Scientist: How does a binder grip a surface where nonpolar side chains and exposed backbone lie among charged lysines? That is the problem posed by the bacterial nitrogen fixation protein NifX.

Our target: MKVAFATTDGVNIDEHFGRCGMFAVYELTKDDYKFIEMRKFAEGRDAAIEETKGMGQIHDERVADKVGRLSDCKIVYMTEIGGPSAARLVKKGMMPLKVKGVIPIEEALKLLLDKLKTSPPPWLKKAINNLS

Our starting minibinder, 93 residues long: GYKTLLRLLKKSDLTEDEKDFMKIFYREMDGWDPAEESPERAWERLFRFFVKLARKKGKNLSRKEYEREFEKVMERVAKFYLDNNFELMYNDN

Predicted structure:
């Protein structure tokens, strides 16, 4: 099972979903996790410029592209996300998880592994039986 | 769990109609399995519940108007779910 993390440094969950230009992707098994890759997106300053020009359509297209390029991930962690992007993730069957403040990716992974054993997240209750 | 959802809804700024649909969303997504039902089919199923609920409240809209209203409600409901996901996930009542 793949999990994505909005990150600026590859170590911490520290960024807004829409603004984030980089996601760390991990593979989750029943008892462990493994880093796969960093996925990079052309966001950040360009998105801010487009907002000042009233180019909401261009922002929507970039969010839709980001969601599509993360759609192999079942779970996406971030520090913040807007309602429109949250709805897009839900529509794709992806679980968004908002963390409070900046926390290490590996801490979130350890908590997630423990939670999957005790009380799995929604949309993943039956998928847990397929983890090896 | 559902008791936690009711407590969180009481504190929320969602309208009564949005709260009513959030209860449906929570129920329908709690047991959802993407291996048995695609996300696209689940989205359409949620839309059908949305329309049914709106009709019970006396709304008679066009398909496009229902879709627009559903998308707006989903933005609010998905945001609420995300903002409270730790409590909803980790408190099983």
């Amino acid at each position: 099972m793949k999990v994505a993390f909005a990150t600026t440094d590859g170590v911490n969950i520290d960024e807004h979903f829409g603004r984030c230009g980089m996601f760390a992707v991990y593979e989750l098994t029943k008892d462990d996790y493994k880093f796969i890759e960093m996925r990079k997106f052309a966001e950040g300053r360009d998105a801010a410029i487009e907002e000042t020009k009233g180019m909401g359509q261009i922002h929507d297209e970039r969010v839709a592209d980001k969601v599509g390029r993360l759609s192999d991930c079942k779970i996406v962690y971030m520090t913040e996300i807007g309602g429109p992007s949250a709805a897009r993730l839900v529509k794709k069957g992806m679980m968004p998880l908002k963390v409070k403040g900046v926390i290490p990716i590996e801490e979130a992974l350890k908590l997630l592994l423990d939670k999957l054993k005790t009380s799995p997240p929604p949309w993943l209750k039956k998928a847990i039986n397929n983890l090896s | 769990g559902y008791k936690t959802l009711l407590r969180l809804l009481k504190k929320s700024d969602l309208t009564e109609d949005e709260k009513d649909f959030m209860k449906i969303f929570y129920r329908e997504m709690d047991g959802w399995d993407p291996a048995e039902e695609s996300p696209e089919r689940a989205w359409e199923r949620l839309f059908r519940f949305f329309v049914k609920l709106a009709r019970k409240k006396g709304k008679n809209l066009s398909r496009k108007e229902y879709e627009r209203e559903f998308e707006k409600v989903m933005e609010r409901v998905a945001k609420f779910y995300l903002d409270n996901n730790f409590e909803l996930m980790y408190n099983d009542n």

Colleague: It needs to cover the nonpolar parts while leaving polar groups a partner or access to water. All structures and binding outcomes here are computed, not measured.

Scientist: Take the binder mutations p.Asp30Pro + p.Glu40Tyr + p.Phe86Val. Asp30 has no stable contact, Glu40 grazes target Lys91, and Phe86 grazes target Lys98 and Val99. Do they raise, lower or preserve predicted binding?

Colleague: They lower it sharply, leaving no reliable binding mode. Proline may distort helix 2, though any of the three could be responsible.

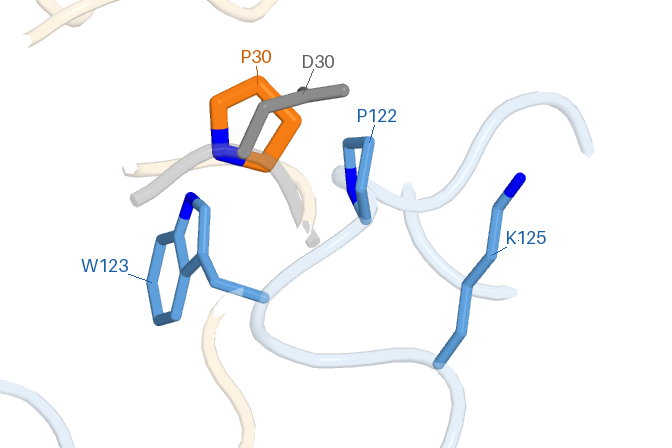
Binder mutation p.Asp30Pro near target Pro122, Trp123 and Lys125, with the old side chain gray, the new one orange and target residues blue. In every panel, a dashed line is a polar contact in that particular model; some don't hold up in repeat predictions, and the text doesn't count them.

Scientist: In helix 4, Ala78 rests on target Ala86 and Ala87, and Met89 on target Leu97 and Pro121. Would p.Ala78Glu + p.Met89Ser make the binder better?

Colleague: Probably not; it looks far worse, with no dependable placement. Glutamate may crowd a tight nonpolar spot, while serine offers little of methionine's hydrophobic surface.

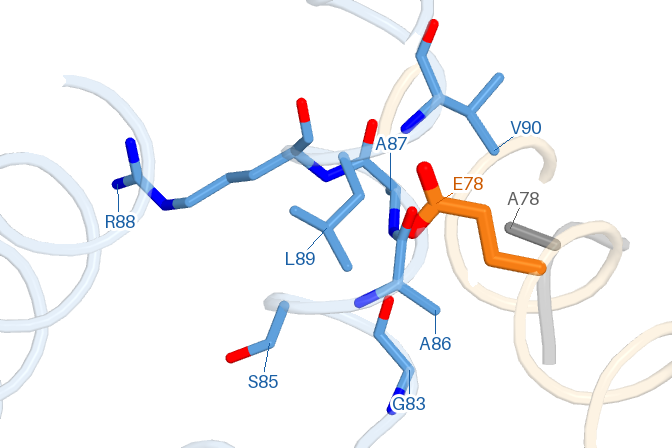
p.Ala78Glu overlaid on the earlier pose, near target Ala86, Ala87 and Val90.

Scientist: Pro39 meets target Lys92 and Gly93, Glu75 meets target Gly83 and Pro84, and Tyr81 meets target Trp123. Good or bad for binding: p.Pro39Asn + p.Glu75Tyr + p.Tyr81Leu?

Colleague: Very bad, by prediction, and the binder's position becomes uncertain. Three contact residues change together, so the cause is unclear.

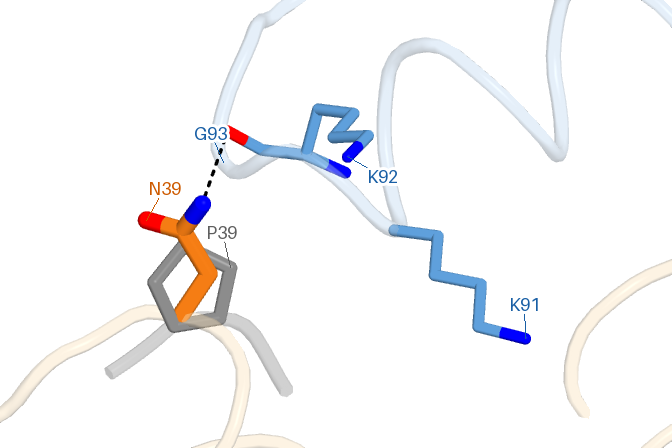
p.Pro39Asn beside target Lys91, Lys92 and Gly93.

Scientist: Asp83 forms a salt bridge with target Lys98, but sits near the target's similarly charged Glu80. After p.Pro39Gln + p.Glu75Tyr + p.Asp83Arg, how well does the binder bind?

Colleague: Probably much less well, with no convincing complex. Arginine might suit Glu80, but it would turn the attraction to Lys98 into repulsion. The other mutations may contribute too.

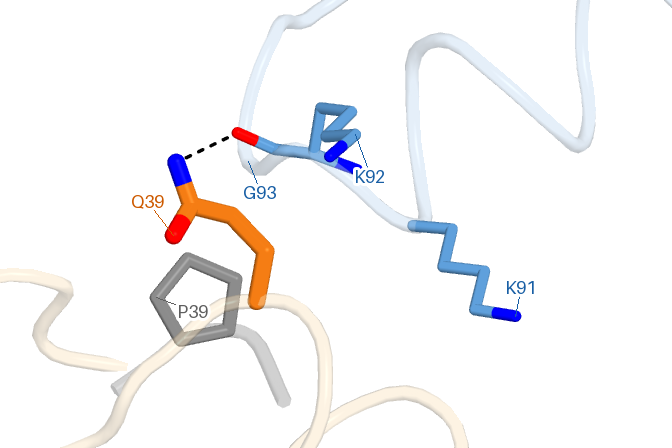
p.Pro39Gln beside target Lys91, Lys92 and Gly93.

Scientist: Pro34 only brushes target Trp123. Does p.Pro34Glu + p.Glu75Arg + p.Asp83Glu give better affinity than the best design so far?

Colleague: No, far poorer predicted affinity, and no trustworthy pose. Position 83 keeps its charge, so suspicion falls more on lost loop rigidity or the charge reversal at 75.

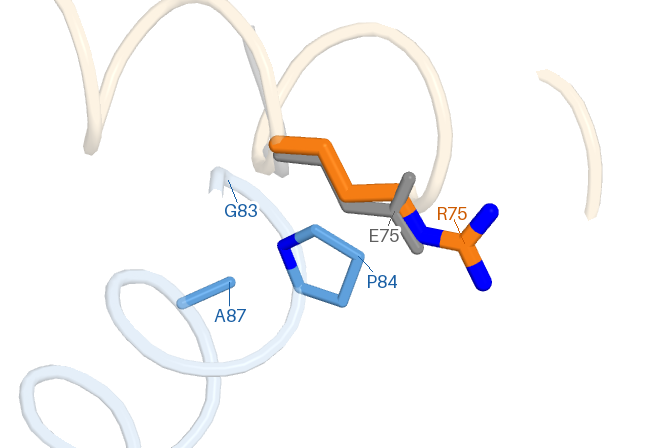
p.Glu75Arg near target Gly83, Pro84 and Ala87.

Scientist: Met29 touches target Trp123, Trp32 touches target Gly93 and Trp123, and Trp43 lies against target Lys91. Is p.Met29Phe + p.Trp32Tyr + p.Trp43Glu worth pursuing?

Colleague: No, it is predicted to bind far worse and cannot be reliably placed. Removing both tryptophans may sacrifice broad packing surfaces.

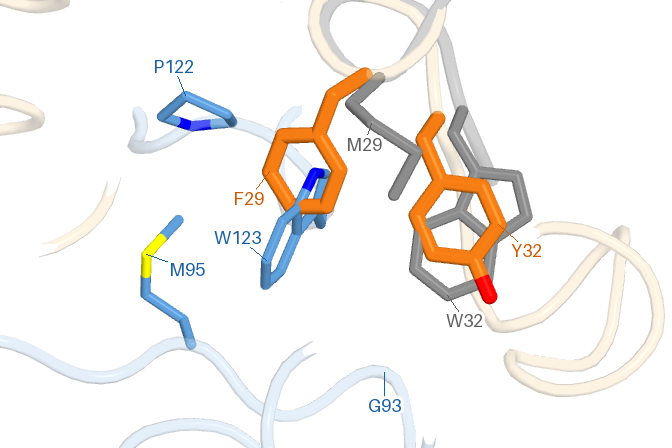
p.Met29Phe and p.Trp32Tyr overlaid on the earlier pose, near target Gly93, Met95 and Trp123.

Scientist: Met29 and Tyr81 share target Trp123, while Glu75 covers target Gly83 and Pro84. What does p.Met29Trp + p.Glu75Leu + p.Tyr81Trp do to binding?

Colleague: It lowers predicted binding. Trp29 reaches target Val90, Gly93 and Met95, Trp81 reaches Met95 and Pro96, and Leu75 keeps the old contacts. Binder Lys79 loses its salt bridge to target Glu80 and its hydrogen bond to the Ile81 backbone, perhaps because the larger rings shift helix 4.

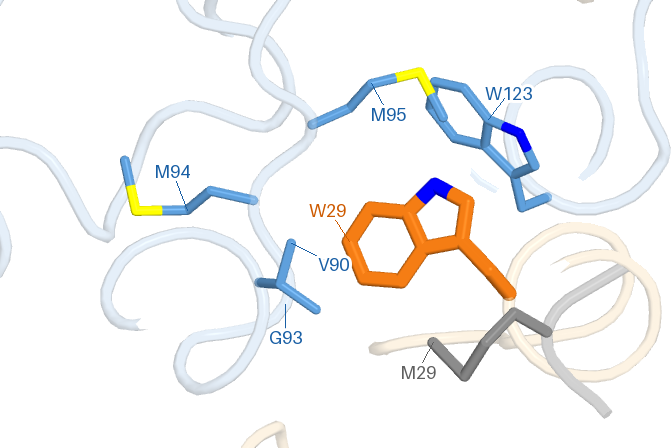
p.Met29Trp among target Val90, Gly93, Met95 and Trp123.

Scientist: Would p.Trp32Tyr + p.Glu75Tyr help, changing the residues over target Gly93 and Trp123 and over Gly83 and Pro84?

Colleague: Probably not; it looks much worse, with no settled pose. Both mutations appeared in earlier poor variants, but never alone, so either could be costly. The starting design remains the best so far.

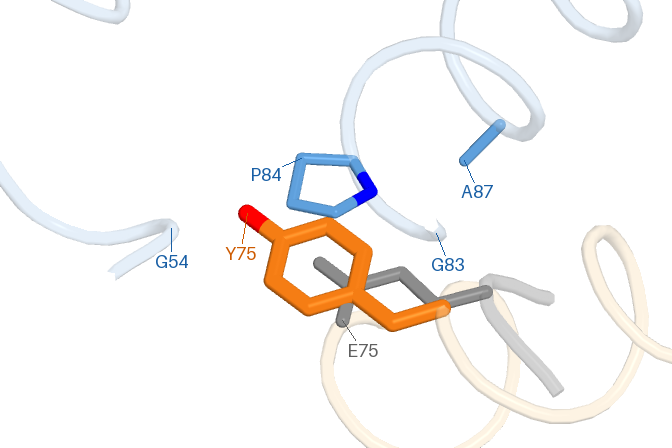
p.Glu75Tyr near target Gly83, Pro84 and Ala87.

Scientist: Asp17 and Asp30 make no lasting target contact, and Phe86 only skims target Lys98 and Val99. Good or bad: p.Asp17Leu + p.Asp30Asn + p.Phe86Gln?

Colleague: Good, in the predictions, and all three carry forward. Asn30 packs against target Pro122 and makes a backbone-to-backbone hydrogen bond with Trp123. Binder Pro34 and Ala35 reach target Ala127 and Asn130, although Met29 leaves Trp123. Leu17 and Gln86 add no direct contact, so a neutral residue at 30 may be what lets this edge settle, though that is not isolated.

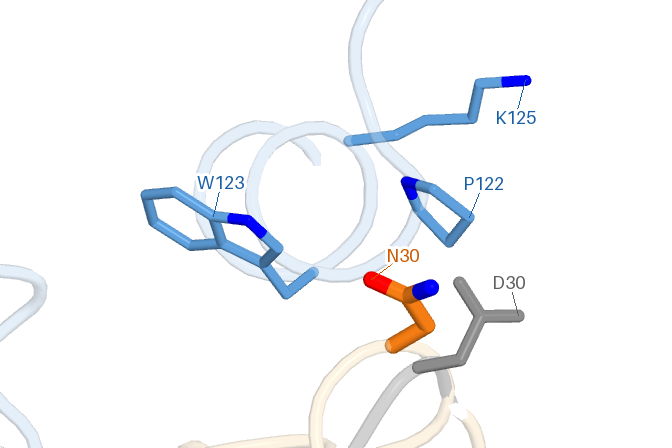
p.Asp30Asn beside target Pro122, Trp123 and Lys125.

Scientist: Trp43 now covers target Val90 and Lys91, and Glu75 still meets Gly83 and Pro84. How well does the binder do after p.Trp43Asp + p.Glu75Asp?

Colleague: Probably far less well, with no credible docking. Aspartate could attract Lys91, but seems a poor substitute for a ring covering nonpolar surface.

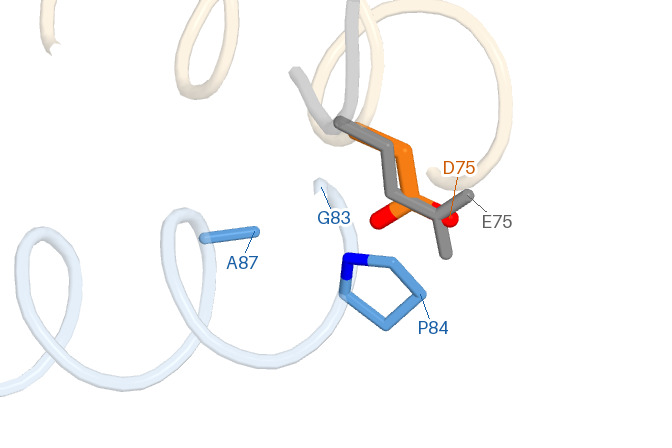
p.Glu75Asp near target Gly83, Pro84 and Ala87.

Scientist: Gly31 is marginally in contact with target Lys126, and Pro39 sits on Lys92 and Gly93. Does p.Gly31Phe + p.Pro39Trp + p.Glu75Asp improve affinity?

Colleague: No, predicted affinity is much poorer. Trp39 spreads across target Val90 through Gly93 and hydrogen-bonds to backbone there, Asp75 keeps its contacts, and Phe31 finds no stable partner. Binder Trp32, Pro34 and Ala35 lose contacts, suggesting that added bulk displaces their loop.

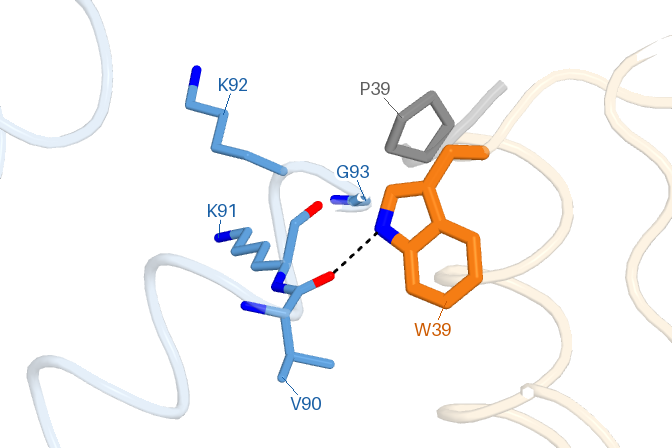
p.Pro39Trp against target Val90, Lys91, Lys92 and Gly93.

Scientist: Ala35 touches target Asn130, and Gln86 lightly touches Lys98 and Val99. Is p.Ala35Leu + p.Glu75Pro + p.Gln86Asp worth pursuing?

Colleague: No, modelled binding is worse. Leu35 keeps Asn130, Pro75 adds target Ala87, and Asp86 merely grazes target Lys100. Binder Asn30 loses its backbone bond to Trp123. Proline may strain helix 4, but the contacts do not settle the cause.

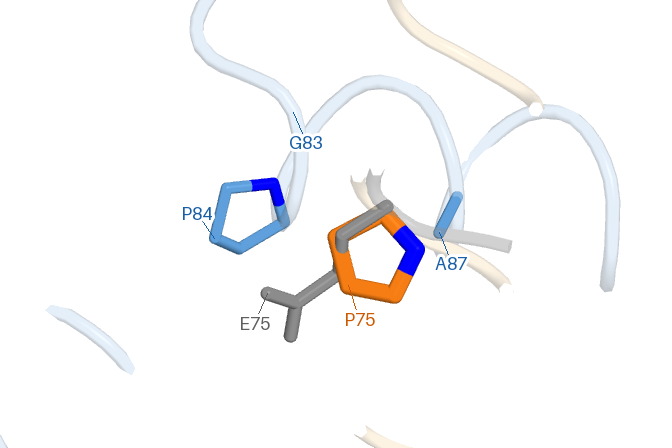
p.Glu75Pro against target Gly83, Pro84 and Ala87.

Scientist: Binder Tyr81 now rests on target Met95, and Leu82 on target Ile81, Pro96, Leu97 and Lys98. Does p.Tyr81Phe + p.Leu82Ala raise, lower or preserve binding?

Colleague: It greatly raises predicted binding, giving a new best design so far. Phe81 covers Met95 and Pro96. Ala82 keeps Pro96 and forms a backbone-to-backbone hydrogen bond with Lys98, while binder Asn85 bonds to the Pro96 backbone. A smaller side chain plausibly lets helix 4 approach the target strand, and dropping the hydroxyl may suit the nonpolar patch. Their shares cannot be separated.

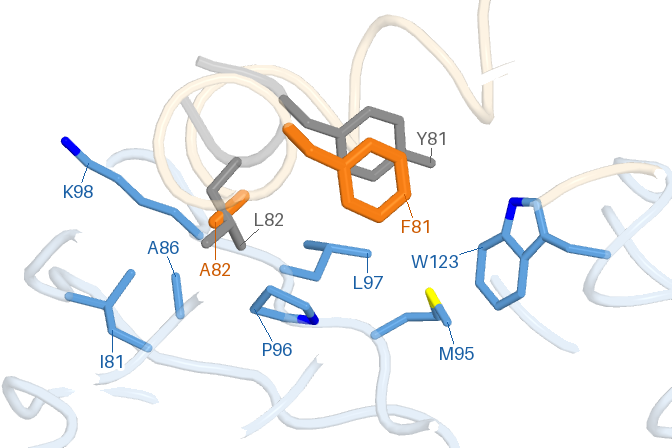
p.Leu82Ala and p.Tyr81Phe near target Ile81, Met95, Pro96, Leu97 and Lys98.

Scientist: Met29 now touches target Met95, Gly31's backbone bonds to target Lys126, and Asn85 holds the Pro96 backbone and packs against Leu97. Would p.Met29Leu + p.Gly31Ala + p.Asn85Ser make the binder better?

Colleague: Probably, yes, and all three are kept. Leu29 spans Met95 and Trp123, Ala31 retains the Lys126 bond, and Ser85 stays on Leu97 but bonds to the Lys98 backbone. Binder Asn30 gains bonds to Trp123 and Lys126, while Asp33 and Ala35 release Asn130. Alanine may steady helix 2, and compact serine may fit the close approach to the strand.

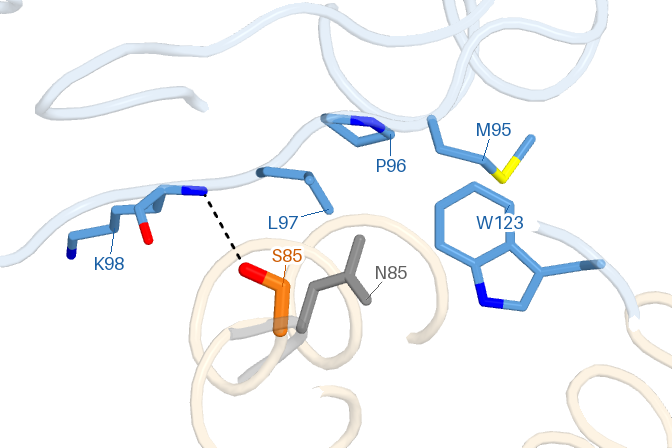
p.Asn85Ser beside target Pro96, Leu97 and Lys98.

Scientist: Trp43 covers target Val90 and Lys91, Lys79 bonds to target Glu80 and the Ile81 backbone, and Gln86 now bonds to the Lys98 backbone. Good or bad: p.Trp43Glu + p.Lys79Ile + p.Gln86Val?

Colleague: Bad, as predicted. Glu43 gains a salt bridge to Lys91 but gives up Val90. Ile79 packs against target Ile81 through Gly83 and Ala86, and Val86 scarcely reaches the strand. The new contacts apparently cannot repay the lost polar bonds and ring packing.

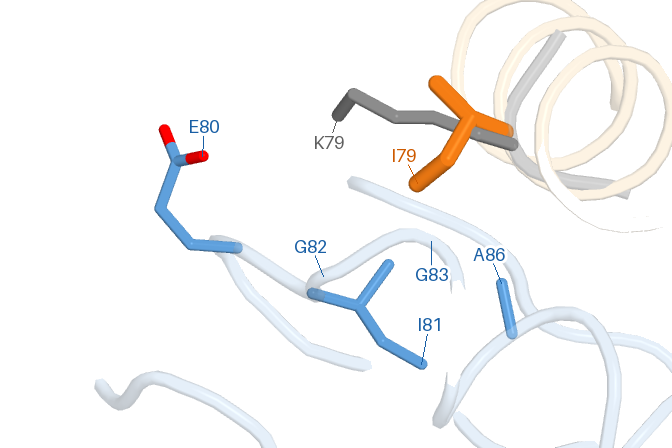
p.Lys79Ile near target Glu80, Ile81, Gly82, Gly83 and Ala86.

Scientist: Pro39 meets target Lys92 and Gly93, Ala78 meets Ala86 and Ala87, and Ala82 meets Pro96 and the Lys98 backbone. How does the binder fare after p.Pro39Met + p.Ala78Arg + p.Ala82Asp?

Colleague: Probably far worse, with no reliable pose. Replacing closely packed alanines with charged residues likely brings crowding and a cost for shedding water.

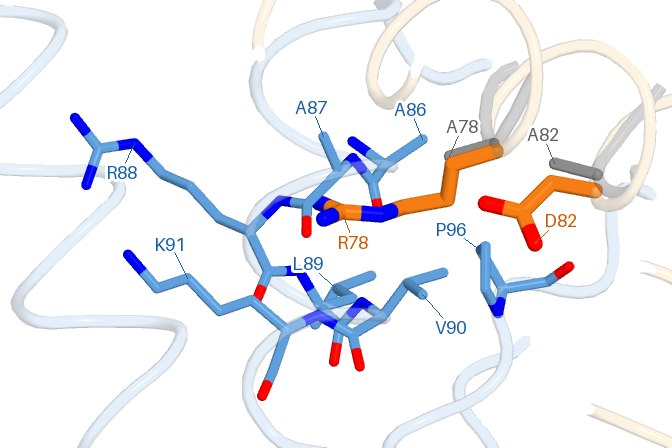
p.Ala82Asp and p.Ala78Arg overlaid on the earlier pose, near target Ala86, Ala87, Val90 and Pro96.

Scientist: Which design is best overall, and what does this target want?

Colleague: The best carries p.Asp17Leu + p.Met29Leu + p.Asp30Asn + p.Gly31Ala + p.Tyr81Phe + p.Leu82Ala + p.Asn85Ser + p.Phe86Gln. It is predicted to bind far better than the start, with a confidently modelled interface.

Its sequence: GYKTLLRLLKKSDLTELEKDFMKIFYRELNAWDPAEESPERAWERLFRFFVKLARKKGKNLSRKEYEREFEKVMERVAKFFADNSQELMYNDN

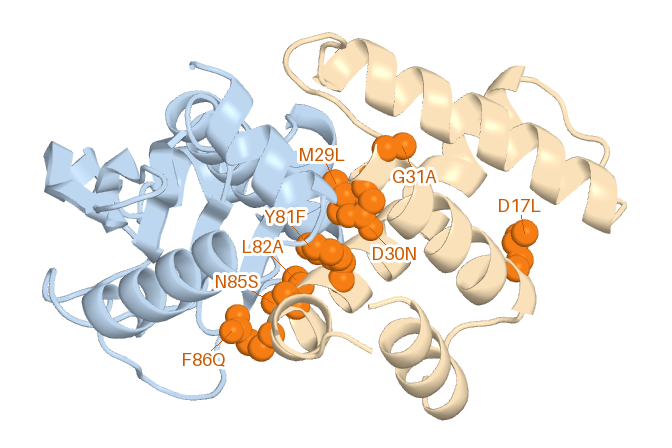
The final complex, with the target pale blue, the binder pale orange and side chains that differ from the start as orange spheres.

Colleague: The predictions favor small binder residues where helix 4 comes closest: Ala78 against the target helix, and Ala82 and Ser85 against the strand from Pro96 to Lys98, whose backbone also pairs with polar Gln86. They favor nonpolar Leu29 and Phe81 over target Met95 and Trp123, with neutral Asn30 and small Ala31 beside Trp123 and Lys126.

The retained binder residues supply the rest. Phe25 and Trp43 cover target Val90, Trp32 and Pro39 cover Gly93, and Met89 and Tyr90 reach Leu97 and Leu111 respectively. Lys79 and Asp83 make salt bridges to target Glu80 and Lys98.

The predictions argue against charges at binder positions 78 and 82, acids in place of Trp43, and replacing Pro39 or Glu75. Those mutations always came with others, so each warning is tentative.